# Tuning a minibinder against a YqaJ domain protein

The target is a YqaJ viral recombinase domain-containing protein from Polyphaga.

Target sequence: MEVYSTGLWLEECGYIGASPDGFVAEDALIEVKCPYKYKSVSLEDALRNDKTYIIYKNEEGDTTVNTKHVYWDQIQGQLHITNKEKCFLVVWTPAECEIVEIPKYEEWEENMDLLKTFYLEKFIPYITNMKA

Starting binder: SEELAGKTYTKDELVELIFELTEALAERHPEKAAEIRGKGVFYGALLYFREQYSPRMVFEILFDDLAQIVDLEPVLERNPRLAAIYRDVFGIN

Co-folded model of the target and the binder:
Amino acid sequence: MEVYSTGLWLEECGYIGASPDGFVAEDALIEVKCPYKYKSVSLEDALRNDKTYIIYKNEEGDTTVNTKHVYWDQIQGQLHITNKEKCFLVVWTPAECEIVEIPKYEEWEENMDLLKTFYLEKFIPYITNMKA
Amino acid sequence: SEELAGKTYTKDELVELIFELTEALAERHPEKAAEIRGKGVFYGALLYFREQYSPRMVFEILFDDLAQIVDLEPVLERNPRLAAIYRDVFGIN
């Protein structure tokens, strides 16, 4: 599996960009997350004791993706902006790492209009008022 | 309105705090400015439009994501509201 740097990607209209940590093959992204709250503990224990993160260990000890976490939306946004099919999420601590695959959710595309609206109606006015 | 670090904020105020953070960081790191701003816009939009995310969750993740690419301390030292939110979110007393 080959990984390489991607740089900045722009959504077709030029308003929304993505900056994934890497591409893998033709159809995948890689994203690396280093959560502050797990920096000093065993990652396996943290994921078993905290079911609210992007990944967690279920009762059977299997690594499960939490689609209610903010990172799930962030990863879906990256996938739709770059037009990739899946993301390999790497959760990293100094002692351990966990890797999971998160496939693109096609219906997430409907959120692209929300991002464009927010950029134009909140971010641009904020920046413009700062430069006054 | 949402409570964070002992204060109540509107969604618009929370979004402005996100932009204060990302613009201060972008000013210090011009070569990463587009990436930093992109994170602010993305997480700001999720906070503003998605009812399922608490402000605490959004700020925790935003701080973690930004800290992977830049040092937050210089901006936090100069912004007491952001510093208080950081300490509240990560349970630092």
């Amino acid at each position: 599996m080959e990984v390489y740097s991607t740089g900045l990607w722009l959504e077709e209209c030029g308003y929304i960009g993505a900056s994934p940590d890497g591409f893998v093959a033709e159809d995948a992204l890689i994203e690396v997350k280093c959560p502050y709250k797990y920096k000093s503990v065993s990652l396996e224990d943290a994921l078993r004791n905290d079911k609210t993160y992007i990944i967690y260990k279920n009762e059977e000890g299997d690594t499960t993706v939490n689609t209610k976490h903010v990172y799930w939306d962030q990863i879906q946004g990256q996938l739709h902006i770059t037009n990739k099919e899946k993301c390999f999420l790497v959760v990293w601590t100094p002692a351990e790492c966990e890797i999971v695959e998160i496939p693109k959710y096609e219906e997430w595309e409907e959120n692209m209009d929300l991002l464009k609206t927010f950029y134009l109606e909140k971010f641009i006015p904020y920046i413009t008022n700062m430069k006054a | 309105s949402e409570e964070l670090a002992g204060k109540t904020y509107t969604k618009d105020e929370l979004v402005e705090l996100i932009f204060e953070l990302t613009e201060a960081l972008a000013e210090r790191h011009p070569e990463k400015a587009a990436e930093i701003r992109g994170k602010g816009v993305f997480y700001g939009a999720l906070l503003y439009f998605r009812e399922q995310y608490s402000p605490r969750m959004v700020f925790e993740i935003l701080f973690d994501d930004l800290a992977q690419i830049v040092d937050l301390e210089p901006v936090l030292e100069r912004n007491p509201r952001l510093a208080a939110i950081y300490r509240d979110v990560f349970g630092i007393n």

All structures and binding outcomes here are computed by a model, and none is measured in an experiment.

## Binder helices 1 and 2 on the target's aromatic face

The starting binder serves as the template until a mutant outranks it. The first mutant is E16→F + F19→Y + Y48→W + I92→L. Binder F19 lies against target F118, K122, F123 and Y126, while E16 meets target Y126. Y48 contacts target F118 and hydrogen-bonds to K122, and I92 grazes target Y36.

Predicted affinity falls. Y19 shifts to target F123 and I127, F16 reaches target M130, and W48 loses the hydrogen bond. The larger rings may disturb a close fit.

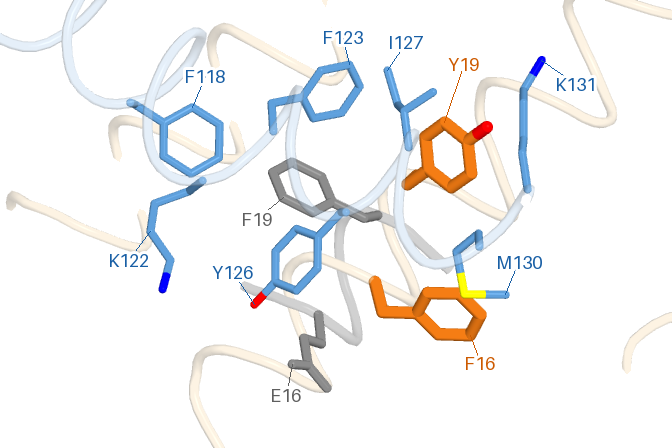
Binder F19→Y and E16→F near target F123, Y126 and M130, with old side chains gray, new ones orange and target residues blue. These views use one predicted model apiece and draw its polar contacts as dashes; some don't hold up in repeat predictions, and the text doesn't count them.

In E35→D + A45→V, the original binder residues touch target S19 and F118, respectively. This mutant ranks worse. Both contacts survive, and V45 adds target L115, so lost contacts do not explain the result. Aspartate and valine both suit helices less well than the residues they replace, which may matter in binder helix 2.

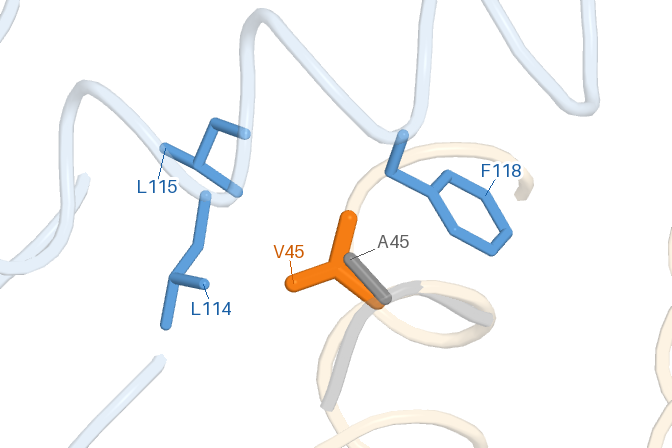
Binder A45→V beside target L114, L115 and F118.

F19→A + Q68→Y alters the ring on the aromatic face and a glutamine that hydrogen-bonds to the backbone of target V32 and C34. By the model, this mutant is far less likely to bind. A19 retains only target F123, and Y68 finds no stable partner. Either the lost hydrophobic surface or the lost hydrogen bonds could be responsible.

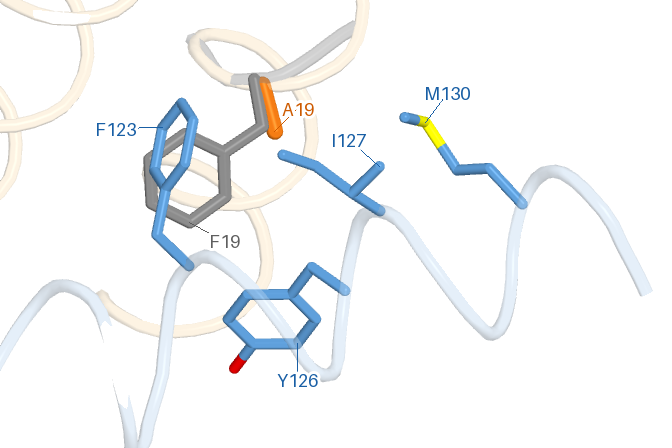
Binder F19→A near target F123, Y126, I127 and M130, with the old binder laid onto the new pose.

Next comes Y43→D + A45→M + E60→K. In the template, Y43 rests on target V70 and Q74, A45 meets target F118, and E60 forms a salt bridge with target K37.

Predicted affinity holds about level, and the template stays. M45 spreads across target L114, L115 and F118. However, D43 only brushes target Q74, the salt bridge disappears, and binder D64 and Q68 lose their hydrogen bonds to the target backbone. The flexible methionine's packing may offset these losses.

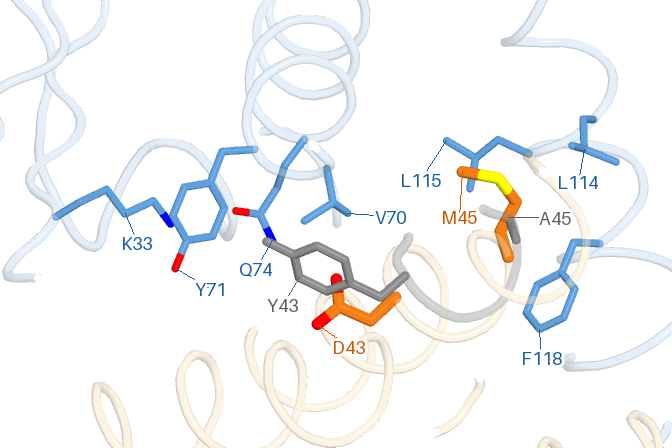
Binder A45→M and Y43→D with target V70, Q74, L114, L115 and F118.

E16→R + G38→A + V41→I involves a glutamate lying against target Y126, a glycine without a regular partner, and a valine touching target F118 and F123.

The combination is predicted to improve binding and becomes the template. I41 extends to target Y119, while R16 only skims target Y126 and A38 makes no lasting contact. Fuller packing could help, as could alanine steadying helix 2, but the contributions cannot be separated.

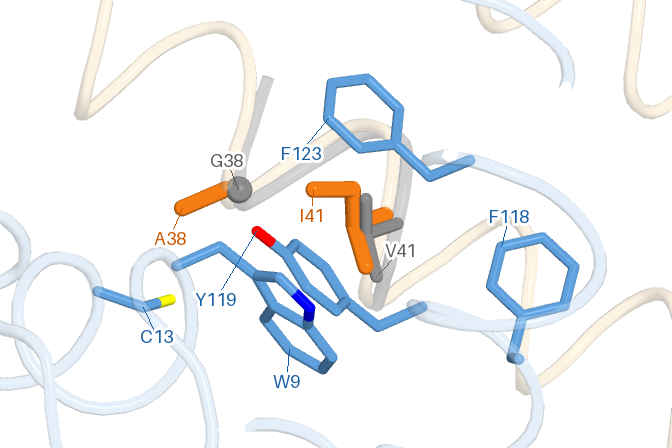
Binder V41→I and G38→A with target W9, F118, Y119 and F123.

## The central patch at target V70 and D73, and its flanks

R50→M + I61→G changes the middle of the interface. Binder R50 forms a salt bridge with target D73 and a hydrogen bond with N111, and binder I61 covers target H69, V70 and Y71.

Predicted affinity rises, and both replacements are carried forward. M50 lies against target D73, W108 and N111, and the G61 backbone hydrogen-bonds to target Y71. Binder Y43, L46 and M57 gain contacts nearby, suggesting that removing the isoleucine side chain lets the helices settle closer to the target.

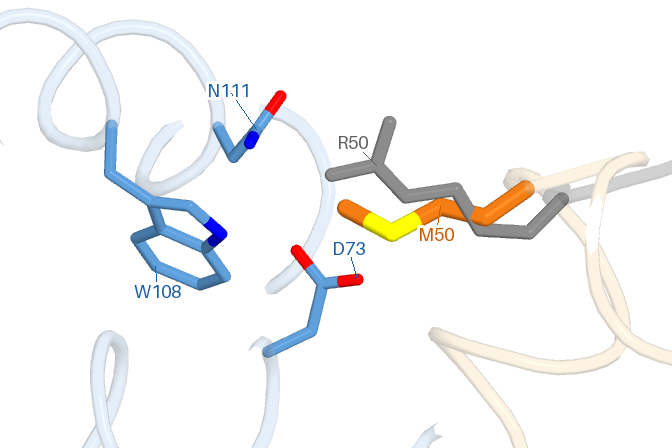
Binder R50→M beside target D73, W108 and N111.

With A34→D + F49→Y, the outgoing alanine grazes target L8 and the phenylalanine covers target L114 and F118. The mutant ranks about level with the template and is not adopted. D34 sits more firmly on target L8, and Y49 keeps the ring's partners, so the added hydroxyl appears to be tolerated.

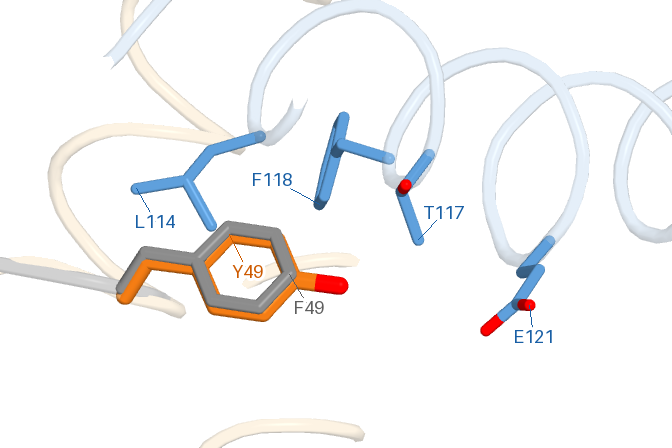
Binder F49→Y near target L114, T117, F118 and E121.

V15→F + R16→D + A34→D replaces a valine resting on target F118 and residues lightly touching target Y126 and L8. The set is predicted to impair binding. F15 spans target F118, F123 and Y126, and D16 hydrogen-bonds to that tyrosine. Binder F19, however, trades target F118 and K122 for I127 and M130. The new ring probably crowds its neighbor out of a favorable seat.

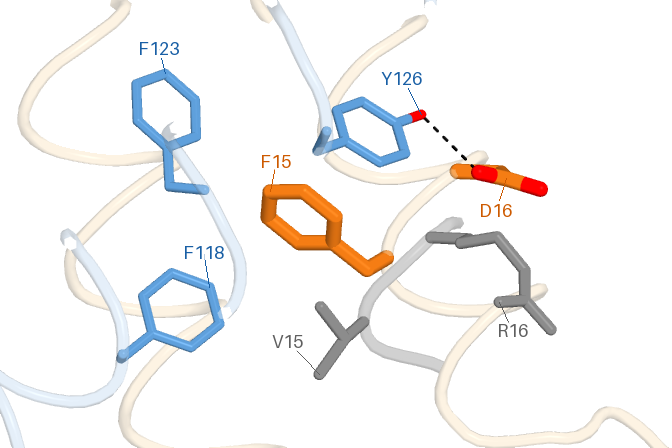
Binder V15→F and R16→D against target F118, F123 and Y126.

Now consider E35→Q + F49→E + Y53→I + V58→I. Binder Y53 lies along target K68, H69, V70 and D73, hydrogen-bonding to D73 and the H69 backbone. E35 meets target S19, F49 covers target L114 and F118, and V58 brushes target V70.

Predicted binding hardly changes, so the template stands. I53 retains target V70 and D73 without the hydrogen bonds, E49 keeps only target L114, and Q35 and I58 make faint contacts. The contacts do not explain why these losses cost so little.

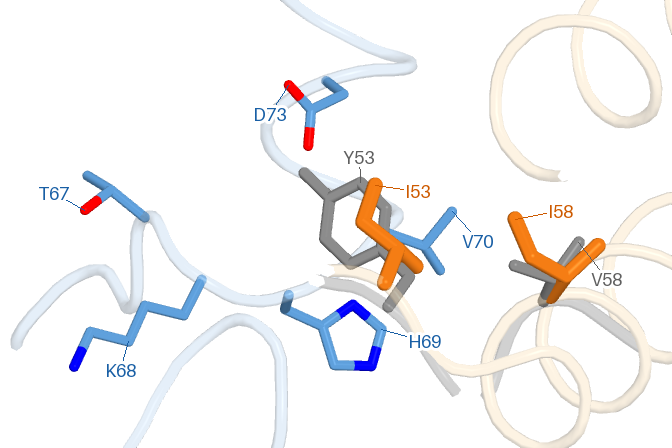
Binder Y53→I and V58→I near target H69, V70 and D73.

## From the loop at target C34 across to the aromatic face

In A34→S + E60→R + D64→I, the template's A34 skims target L8 and its E60 pairs with target K37. Its D64 rests on target P35 and hydrogen-bonds to the backbone of Y36.

Predicted affinity falls sharply. R60 puts a positive charge beside target K37, I64 only grazes target C34 and Y71, and S34 has no consistent partner. Repulsion and lost backbone bonding plausibly add up. The missing salt bridge alone is a weak explanation, since the earlier mutant containing E60→K held level.

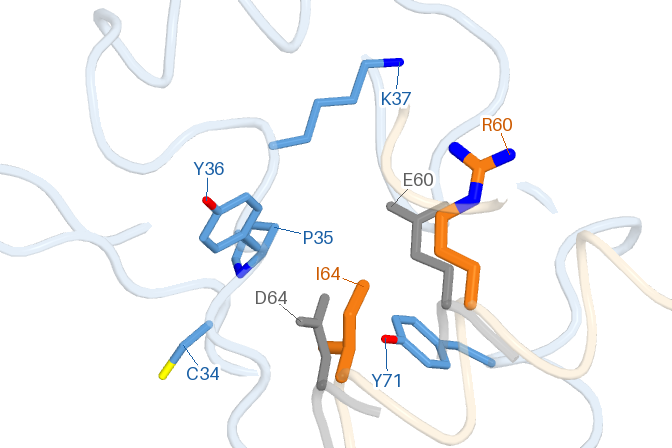
Binder D64→I and E60→R beside target P35, Y36 and K37.

Y48→M + G61→I replaces the tyrosine that contacts target F118 and K122, along with the glycine whose backbone bonds to target Y71. The pair ranks far worse. M48 loses target K122, and I61 regains its original packing in place of the hydrogen bond. Binder Y43 and L46 lose central contacts, consistent with isoleucine propping the surfaces apart, although Y48→M may share the blame.

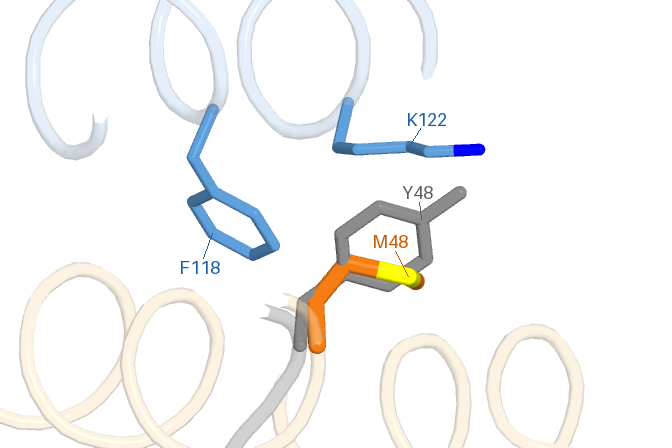
Binder Y48→M with target F118 and K122.

For A34→S + I41→V + M50→I, the template has A34 near target L8, I41 on target F118, Y119 and F123, and M50 on target D73, W108 and N111.

By the model, this mutant is about as likely to bind, and the template is retained. S34 and V41 keep the same partners, while I50 loosens its contacts. This suggests that neither I41 nor M50 is essential to the earlier gains.

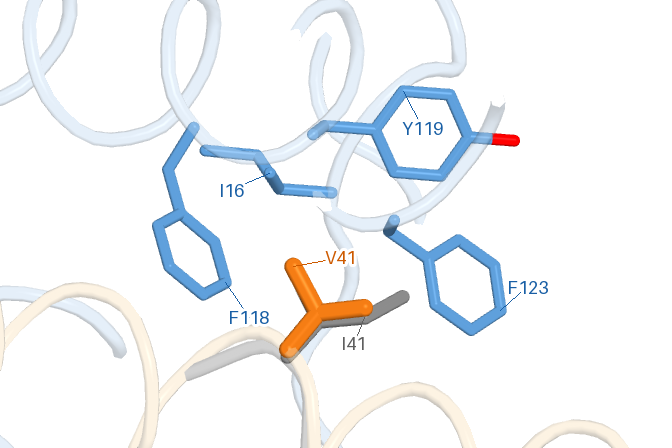
Binder I41→V among target I16, F118, Y119 and F123.

F19→S + E35→I + Y48→W + E60→D spans the interface. Binder F19 and Y48 share target F118 and K122, E35 touches target S19, and E60 pairs with target K37.

These replacements are predicted to diminish binding. D60 preserves the salt bridge and I35 adds target L8, but S19 scarcely reaches the aromatic face and W48 lacks the hydrogen bond to target K122. A small polar serine probably leaves that hydrophobic surface poorly covered.

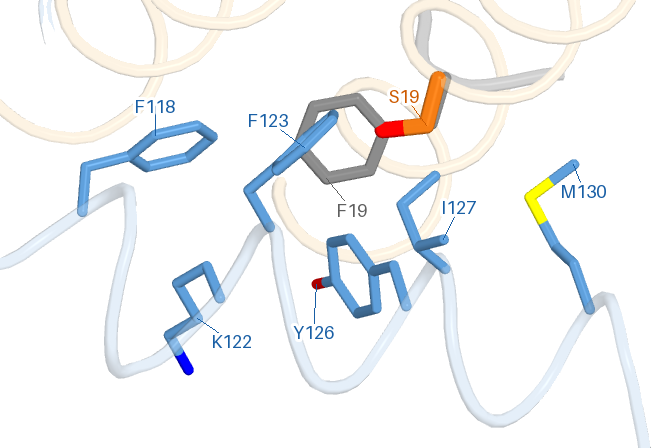
Binder F19→S facing target F118, K122, F123 and Y126.

F19→Y + A45→V changes two binder residues that meet at target F118, with F19 also covering target K122, F123 and Y126, and A45 touching target L115.

The result is a large fall in predicted affinity. V45 keeps its partners, but Y19 loses target K122, binder I41 leaves target F118, and binder Y43 leaves target V70 and Y71. Even these modest additions may shift how the helices sit, though neither is tested alone.

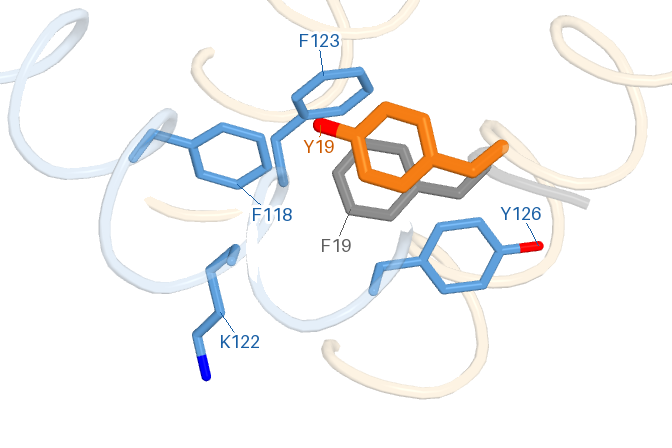
Binder F19→Y against target F118, K122, F123 and Y126.

## Around target Q74 and the interface edges

F42→M + Y43→H + F49→Y + F90→Y alters four binder rings. F42 contacts target Q74, G77, I81 and L115, and Y43 contacts target V70, Y71 and Q74. F49 covers target L114 and F118, and F90 meets target Y36.

The set is predicted to boost binding and becomes the template. Y49 and Y90 keep the same partners, M42 gives up target I81, and H43 touches the target only lightly. Binder D65 now hydrogen-bonds to target Y71 and Q74. Slimmer side chains at 42 and 43 may make room for these polar contacts, but no single replacement can be credited.

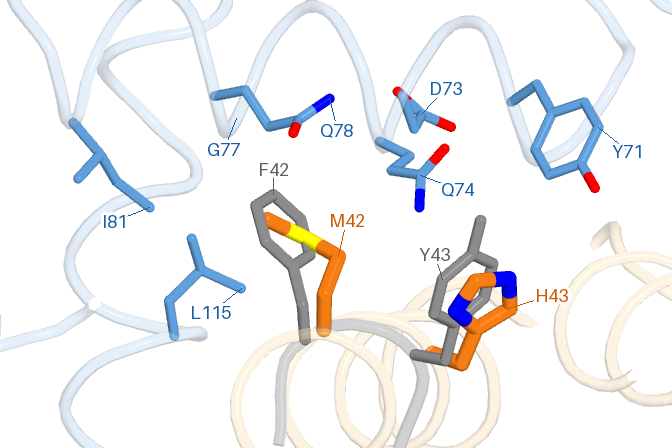
Binder F42→M and Y43→H near target Y71, Q74, G77 and L115.

In K39→Y + A45→S + E60→K + Q68→M, the original K39 brushes target E31, A45 meets target F118, and E60 pairs with target K37. Binder Q68 hydrogen-bonds to the backbone of target V32 and C34.

The model finds this mutant less likely to bind. Y39 remains marginal and S45 keeps its contact, while K60 faces a like charge and M68 lies along target V32 to C34 without hydrogen bonds. The poorer polar match at this edge is a plausible cause.

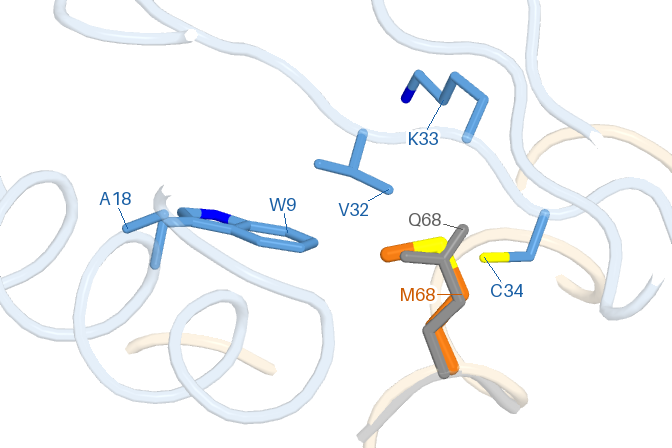
Binder Q68→M beside target V32, K33 and C34.

K39→E + Y49→W replaces the lysine near target E31 and the tyrosine on target L114 and F118. Predicted affinity is essentially unchanged, and neither replacement is kept. E39 hydrogen-bonds to target Q74 but approaches the negative E31. W49 bonds to the backbone of target L114 but leaves F118. Gains and losses may cancel.

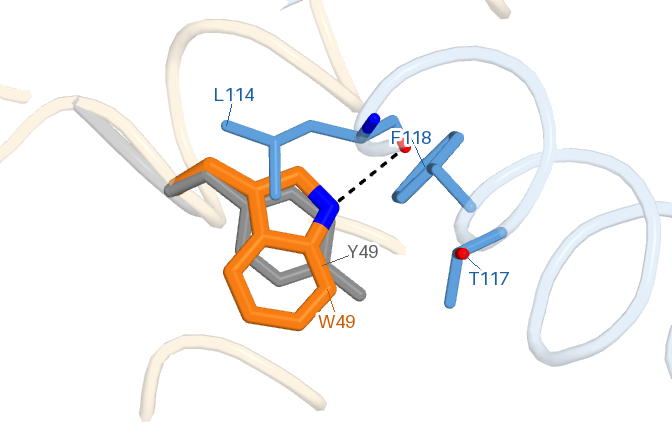
Binder Y49→W near target L114, T117 and F118.

## The whole interface

The best design ranks far better than the starting binder and carries E16→R + G38→A + V41→I + F42→M + Y43→H + F49→Y + R50→M + I61→G + F90→Y.

Final binder: SEELAGKTYTKDELVRLIFELTEALAERHPEKAAEIRAKGIMHGALLYYMEQYSPRMVFEGLFDDLAQIVDLEPVLERNPRLAAIYRDVYGIN

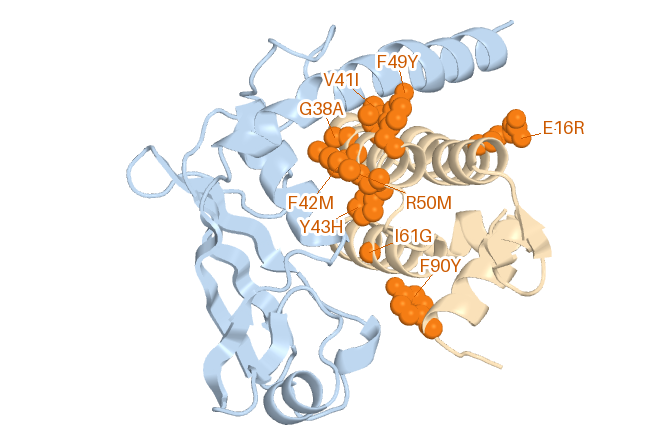
The final complex, with the target pale blue, the binder pale orange and side chains that differ from the start as orange spheres.

On the target's aromatic face around F118, F123 and Y126, the predictions favor binder F19, supported by a compact V15, isoleucine or valine at 41, and Y48 hydrogen-bonded to target K122. Every mutant that replaces F19 or Y48 ranks worse, although each carries other replacements too. Binder position 49 is more forgiving.

At the center, the predictions favor less bulk: glycine at binder 61 brings its backbone to target Y71, and M42 with H43 accompanies hydrogen bonds from binder D65 to target Y71 and Q74. Along target V32 to K37, they favor keeping binder D64 and Q68 as backbone partners, with an acidic residue at 60.

The combinations to avoid, by the model, include those with a ring at binder 15, valine at 45, or a positive charge close to target K37. Added contacts alone are a poor guide, because a larger side chain can displace a neighbor that already fits.